# A minibinder against tRNA pseudouridine synthase A

The starting design was a 78-residue minibinder with three helices and a long, acidic loop, set against tRNA pseudouridine synthase A from Verrucomicrobiae. All structures and binding effects described here were predicted by computation rather than measured in a laboratory.

Target sequence: MIKLKWVIAYHGAAYQGWQAQKTGRGVQSVLEEVLQRFCPLASRLCGSSRTDTGVHAMGMVAHVELPKSQVGMRPEKLRLAMNAHLPSDIRVVRITRVPKQFHARYHATAKQYRYRIWNHPAMNPLLNGLAWHVPVPLNRTDMKQASGHFVGTHDFRSVASNRNYAYETTVRTLFRCSVTHRASDMEITLEGDGFLYKMCRGIVGTLVAVGKGKWKPDQIPDMLQAKNRCQSGMNAPACGLTLQRVMYGGSSAKKILSE

Starting design: MPDRPLTPRQREFLERFRRRARDFLRTRQALREGRIDDDDADDGGDADVSDDIVDFFEALLDAPSDQAALAILRRFYR

In silico complex, binder last:
Amino acid sequence: MIKLKWVIAYHGAAYQGWQAQKTGRGVQSVLEEVLQRFCPLASRLCGSSRTDTGVHAMGMVAHVELPKSQVGMRPEKLRLAMNAHLPSDIRVVRITRVPKQFHARYHATAKQYRYRIWNHPAMNPLLNGLAWHVPVPLNRTDMKQASGHFVGTHDFRSVASNRNYAYETTVRTLFRCSVTHRASDMEITLEGDGFLYKMCRGIVGTLVAVGKGKWKPDQIPDMLQAKNRCQSGMNAPACGLTLQRVMYGGSSAKKILSE
Amino acid sequence: MPDRPLTPRQREFLERFRRRARDFLRTRQALREGRIDDDDADDGGDADVSDDIVDFFEALLDAPSDQAALAILRRFYR
């Protein structure tokens, strides 16, 4: 068996997430249907994470296993063959051979999401389907201050959605939560070790509520400790969220472990 | 000479993986007991995870010391 690591980009609007439930169409199943034409003995395409319905990706990572007999073409040729048959809103960006022990989900050390907001009374039509239009003024100083309170190790239950978790810790570590802007174009970067269901969208929704003046930035620590709800936790729309990249530590993880 | 203490970065890295291991094993137990299904899990593939991944997370939590746990992580990222 040979293991391949795939980097995948997609516009999420037409899909019910990476992995759809029973009756939906997910990005994973579209990729698998096309892959079956070339490699009928390929395993499932195991993704590094789920993305919700309508969420985009620039760098979803997946792995697949194939019998050596099914490896009839180089990874680059497989990438080109896949892209020739995929809908235009899904692209295989890169395929590389990886060691057999590689796991797209469990070897990940961090994931980065970016959320785009267009903050102007009139929507920018070039951002339709790619940004959340917030037509009212946002207090950027307050949003930047509030975003800093999410950094670190916290119980993020207050900004996550329930999904019959019978599990466990809702403690996660966020390495970065930053608010940047250029004129009306605002971006929130979220980088962490793992994310609860709709956690990114909950954090962004909360930051926008702070920006609207509904909450003070200093209320975020108390909200996180409450563990039971976020009223401004009306989740930000899926269309503004992109899974930017998944990180596997590489030489950085090896350096930490060798220190 | 005694083992070196973990650096702050090593301690943080190890604690993140211990949390991940606890989450994984608790989720896996819930799946096996039928308390949840694949659609309920964070990653809908957990039911078919290889024994190597299970063994890694169990070994990490059962490690007798922080240095033993780090050695397990070093092999995982080799």

Helix 1 ran from the target's C-terminal end, where binder Q10 and F13 met target I256 and L257, toward target residues 168–173. The acidic loop reached target Q21, R50 and R105. Helices 2 and 3 gathered around target Y106, and helix 3 also covered target L257.

Each step made swaps in the template, meaning the best design up to that point. Residues below belong to the binder unless marked as the target's.

## Helix 1 and the acidic loop

The first step, R19→P + D43→E, was predicted to be tolerated, and the template stayed as it was. Proline gave up arginine's hydrogen bond to target T173 and rested against target E168 and T169. E43 kept a backbone hydrogen bond to target R105 and added a salt bridge to target K111, which may have offset the loss. R16 also lost its packing against the target.

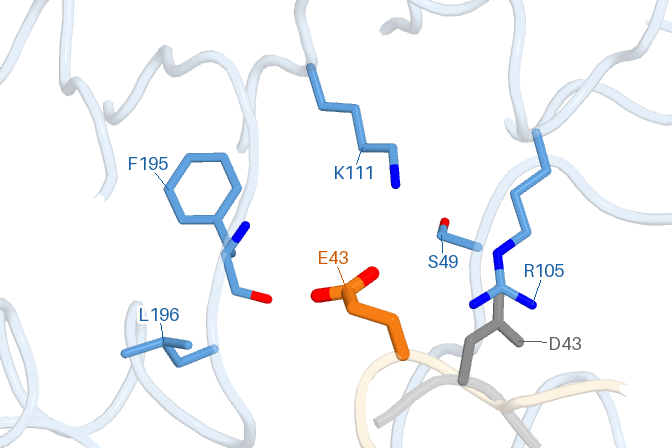
D43→E near target R105, K111 and F195, with the old binder laid onto the new pose, the old side chain gray, the new one orange and target residues blue. Here and below, any dashes link polar atoms that lie close in one sampled model; the text counts only contacts that most of the models share.

With Q10→M + R16→K, the modelled interaction got weaker. Q10 had hydrogen-bonded to the backbone of target I256, L257 and E259, which a methionine side chain cannot replicate, and R16 had lain across target T173, F175 and D193. The variant could not be placed reliably, so its new contacts were unknown.

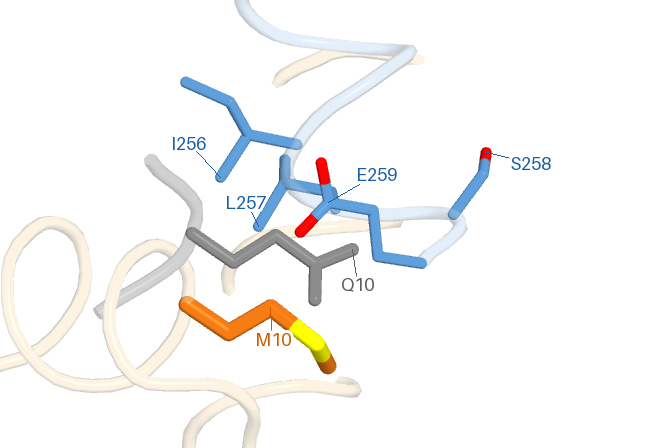
Q10→M beside target I256, L257, S258 and E259.

R16→T + F24→Y + D40→V was predicted to be damaging. The short threonine only grazed target D193, whereas Y24 kept the contact with target Y106 and position 40 stayed marginal. Lost reach at position 16 was a possible cause, although R16's packing had vanished in the first step without a net cost.

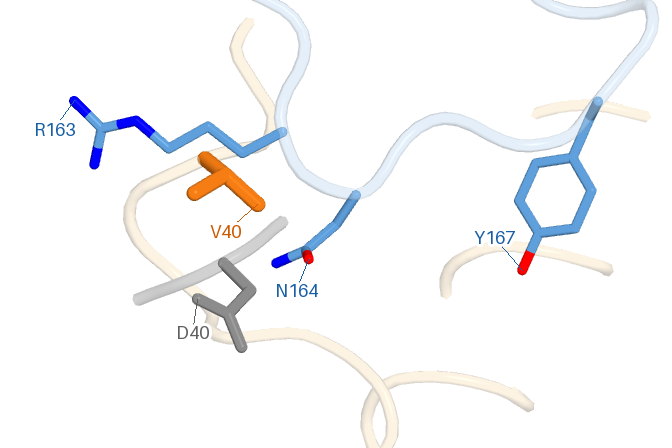
D40→V near target R163, N164 and Y167.

The next step, R16→K + D39→W, weakened the modelled interaction. Of arginine's partners, lysine retained only target D193, and nearby R19 let go of target V171 and T173. Tryptophan preserved the contacts with target Q21 and R50 and added target K22, which suggested that the trouble lay in helix 1.

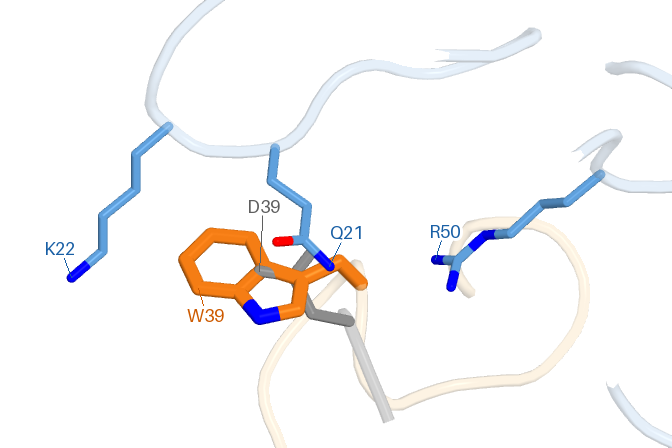
D39→W with target Q21, K22 and R50.

D23→T + F24→V + D42→G was predicted to be advantageous and became the template. Both aspartates surrendered salt bridges to target R172, while T23 still touched target T169 and V24 still touched target Y106. G42 made a backbone hydrogen bond to target R50, and D39 gained contact with target Y197. Glycine's flexibility may have let the loop settle better, but no swap was tested alone.

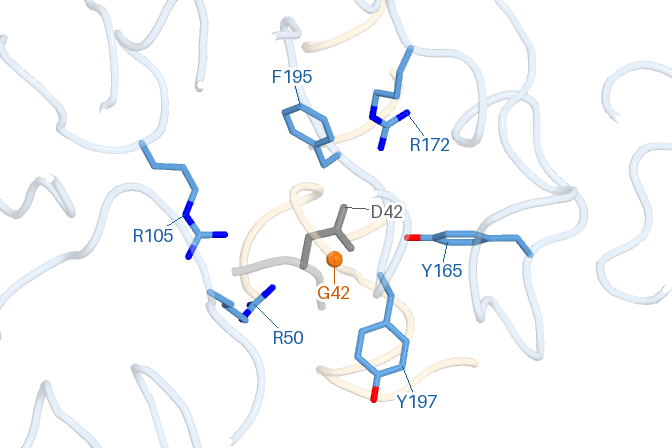
D42→G among target R50, R105, R172 and Y197.

## Nonpolar contacts around target Y165, L257 and Y106

After R26→Y + Y77→F, the modelled interaction got stronger, and both swaps were carried forward. Arginine had touched target T169, while the tyrosine ring extended over target Y165 and A166 as well. F77 lost a hydrogen bond to the backbone of target H107 but stayed against target H107, T109 and L257, so the hydroxyl appeared dispensable.

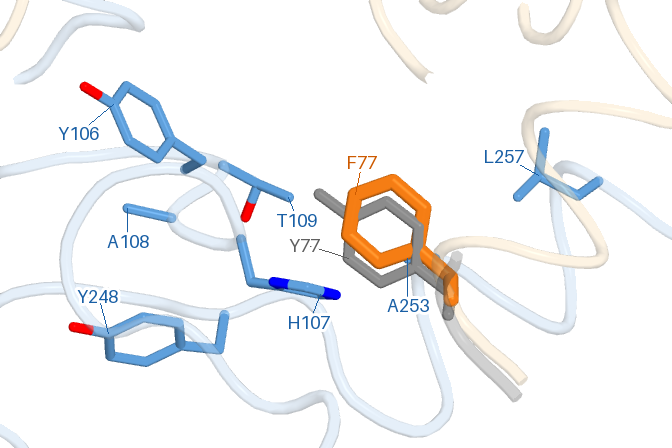
Y77→F with target H107, T109 and L257.

The pair F13→M + I36→L was predicted to be damaging. Methionine held on to target I256 and L257 but no longer reached target T109 and A253. Since leucine met target N164 as isoleucine had, the likelier explanation was that a slender chain covered this largely nonpolar patch less well than a ring.

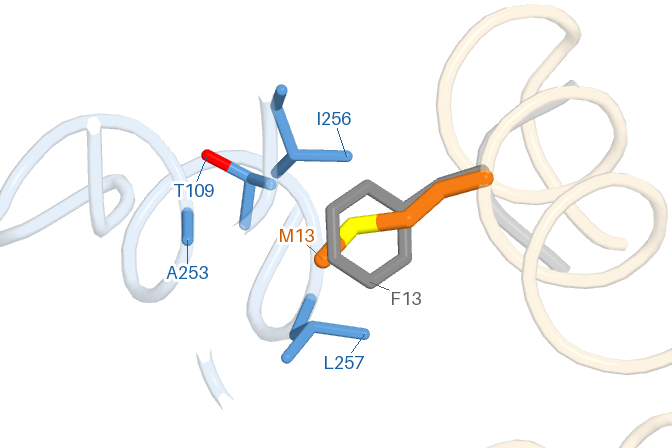
F13→M beside target T109, A253, I256 and L257.

F13→L + F77→H made the modelled interaction much weaker. Leucine lost target T109 and A253, just as methionine had, and the smaller, more polar histidine kept only target L257. The two phenylalanines had shared a surface, and replacing both probably left it poorly covered.

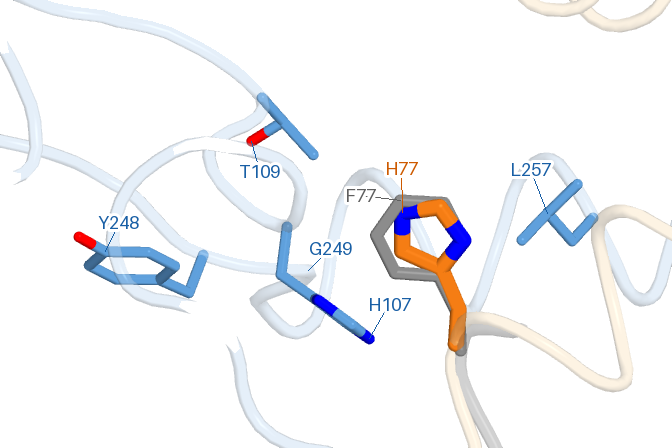
F77→H near target H107, T109 and L257.

With V49→A + S50→P, the modelled interaction grew stronger, giving a new template. Alanine still reached target Y106, and proline rested on target H103, where serine had had no lasting partner. Elsewhere, F17 met target T109 and D37 formed a salt bridge with target R163. Proline may have both added surface and stiffened the approach to helix 2, though its share could not be separated from alanine's.

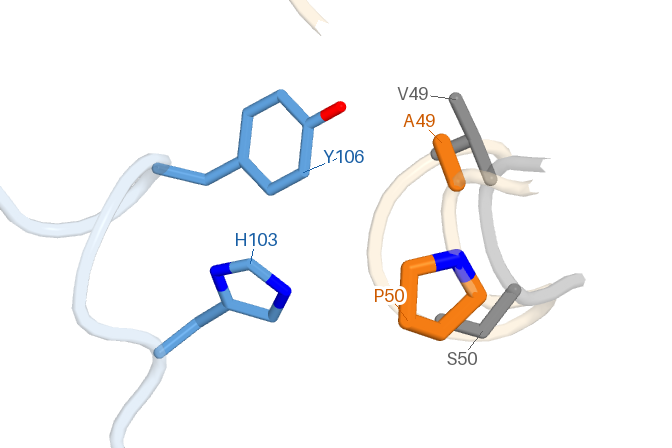
V49→A + S50→P with target H103 and Y106.

D37→Q + I53→Y + F77→Y was predicted to be severely damaging. Neutral Q37 lost the salt bridge to target R163. Yet Y53 gained hydrogen bonds to the backbone of target Q101 and H103, and Y77 added contact with target H107. Farther away, Y26 came off target Y165, A166 and T169, hinting that extra bulk had shifted the binder. Local gains need not improve an interface as a whole.

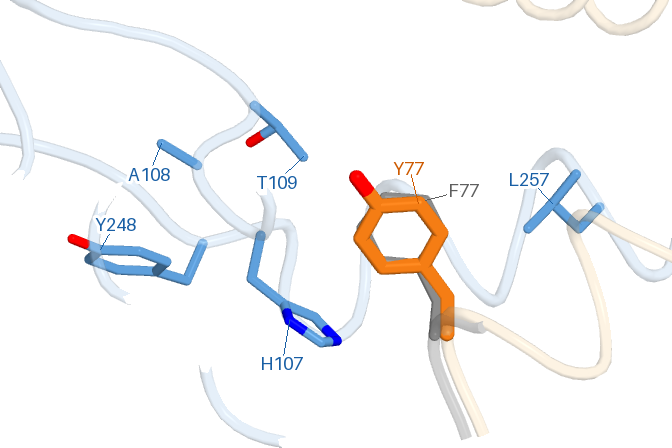
F77→Y beside target H107, A108, T109 and L257.

## The surface around target R50, R105 and R172

The modelled interaction under D38→K + L73→F got weaker. D38 had touched target Q21 and formed a salt bridge with target R50, whereas lysine merely brushed them, and neighboring D37 and D40 lost their hold on target R163. F73 kept leucine's contact with target L257. A positive charge plausibly suited this arginine-rich surface poorly.

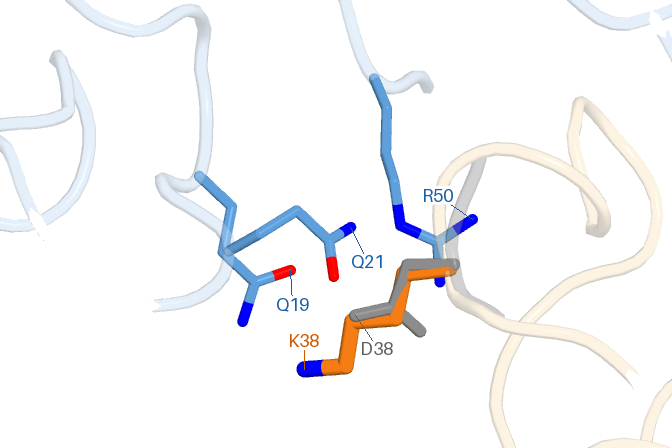
D38→K near target Q19, Q21 and R50.

R20→H + A41→S was predicted to be highly damaging. Arginine had hydrogen-bonded to the backbone of target R105 and A108 while lying against target Y106. Histidine, apparently too short for that role, kept only a faint contact with the tyrosine. Position 41 was peripheral before and after, making R20 the more probable source of the loss.

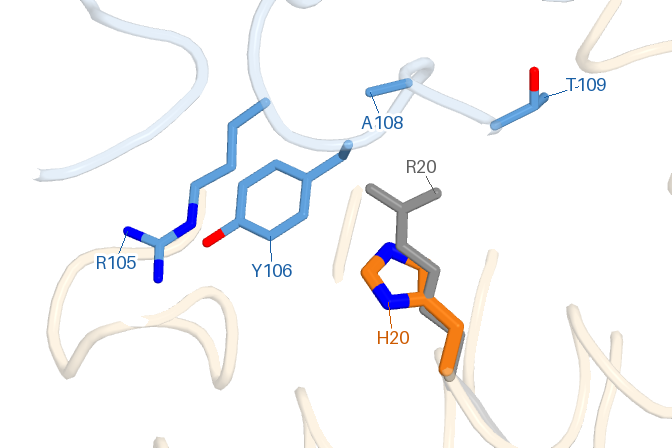
R20→H with target R105, Y106, A108 and T109.

Combining F17→I + D43→L + F77→Y left the modelled interaction far weaker. D43 had formed a salt bridge with target R172, nestled against target G194 and F195, and hydrogen-bonded to the latter's backbone. Leucine kept none of this. I17 lost target T109, while Y77 again added target H107. Since glutamate had been tolerated at position 43 in the starting design, losing the negative charge may have mattered, but the other swaps could have contributed.

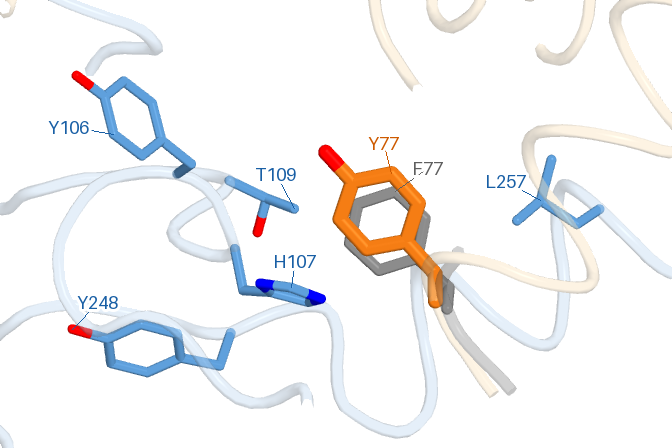
F77→Y among target Y106, H107, T109 and L257.

## The target's 163–169 loop and the flanks of the interface

T23→D + Y26→R restored two starting residues, and the modelled interaction got weaker. D23 regained its hydrogen bond to target T169 and its salt bridge to target R172. However, R26 only skimmed target E168, in place of the ring's contacts with target Y165, A166 and T169. D37 and D38 also lost their salt bridges, so the cost may have been spread into the acidic loop.

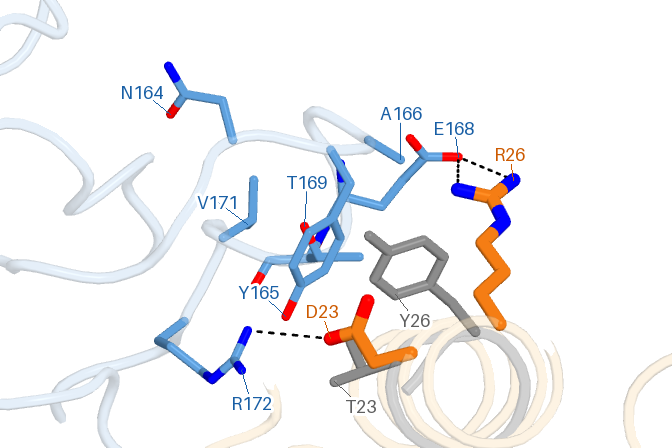
T23→D + Y26→R beside target Y165, A166, E168, T169 and R172.

R22→Q + Y26→L was predicted to be tolerated, though it did not replace the template. Position 22 had no stable partner in either form, and leucine lost the tyrosine's contacts with target Y165, A166 and T169. D43 switched its salt bridge from target R172 to target K111. The contacts did not readily explain the neutral result, which argued against the ring being essential.

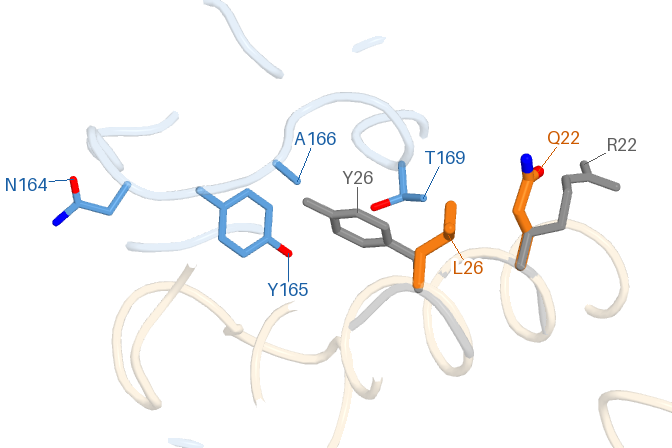
R22→Q + Y26→L with target N164, Y165, A166 and T169.

Following Q10→K + I53→T, the modelled interaction became weaker. Lysine kept a hydrogen bond to the backbone of target E259 but lost those to target I256 and L257. Glutamine's amide can both donate and accept such bonds, which may have suited this site better. Threonine stayed on target Y106 but lost target H103, so either swap could have been responsible.

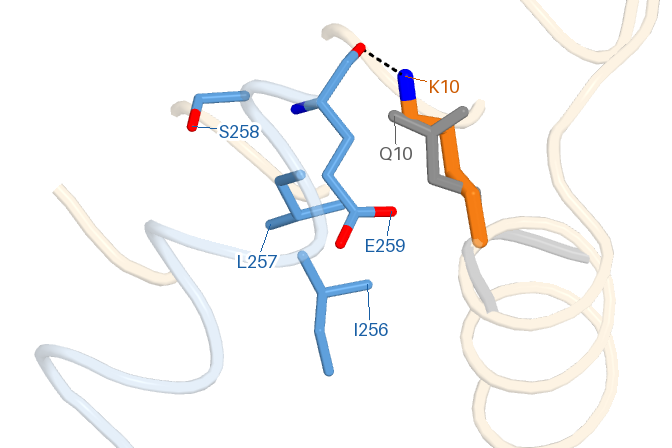
Q10→K beside target I256, L257, S258 and E259.

R22→L + D38→T left the modelled interaction about the same, and the template was retained. Leucine scarcely met target E168, while threonine gave up the salt bridge to target R50 and kept only glancing contacts there and with target Q21. That bridge thus seemed optional, and the earlier lysine may have done harm by reversing the charge.

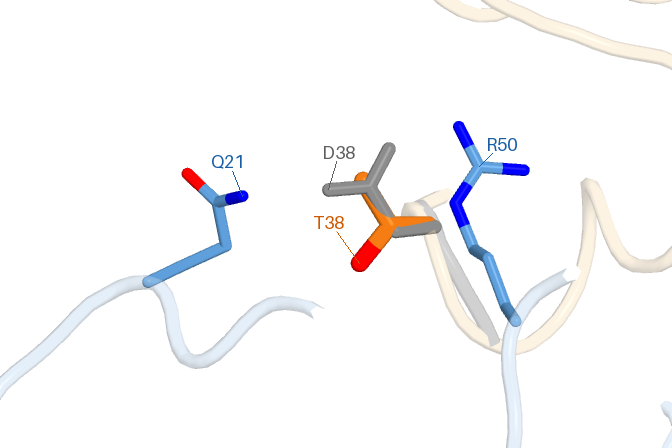
D38→T near target Q21 and R50.

The step L31→R + I36→Q was predicted to be strongly damaging. I36 had lain against target N164 and Y165, and L31 had lightly touched target R50. Neither polar replacement found a lasting partner, and Y26 also lost its hold on target Y165 and A166. The two nonpolar side chains may have helped organize the region where helix 1 gave way to the loop.

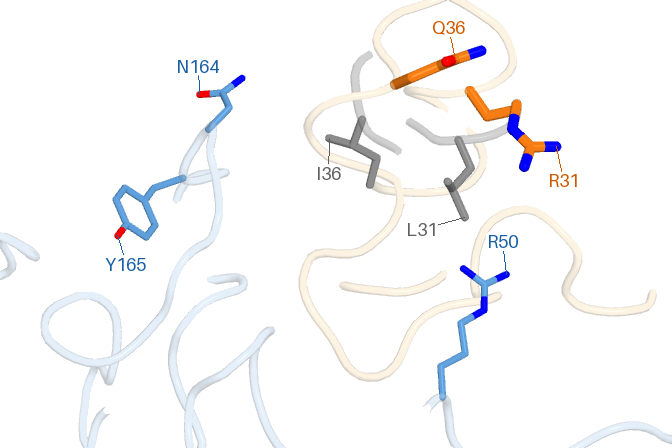
L31→R + I36→Q with target R50, N164 and Y165.

## The whole interface

The best design overall carried D23→T + F24→V + R26→Y + D42→G + V49→A + S50→P + Y77→F. Its modelled interaction was far stronger than that of the starting design, and its interface was predicted with confidence.

Final design: MPDRPLTPRQREFLERFRRRARTVLYTRQALREGRIDDDDAGDGGDADAPDDIVDFFEALLDAPSDQAALAILRRFFR

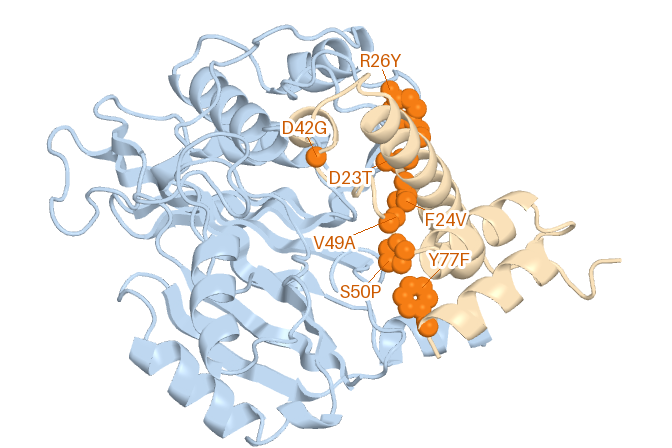
The final complex, with the target pale blue, the binder pale orange and side chains that differ from the start shown as orange spheres.

Because swaps always came in groups, preferences at single positions remained inferences. The predictions favored phenylalanines at binder positions 13 and 77, over the patch formed by target T109, A253, I256 and L257. Around target H103 and Y106, they favored the compact nonpolar residues V24, A49, P50 and I53. Glutamine at 10 and arginine at 20 supplied hydrogen bonds to the target's backbone, and every step that replaced R16 fared worse.

In the loop, the predictions favored glycine at 42 and acidic residues, notably D37 and D43, facing target R163 and R172. They also favored nonpolar L31 and I36 near the end of helix 1. Position 26 accepted tyrosine or leucine, position 38 accepted threonine, and position 22 was permissive.

The changes to avoid, by these predictions, were removing the rings at 13 and 17, putting a more polar ring at 77, shortening R20, exchanging I53 for a bulky or polar residue, making 31 and 36 polar, and placing a positive charge at 38 or a nonpolar side chain at 43.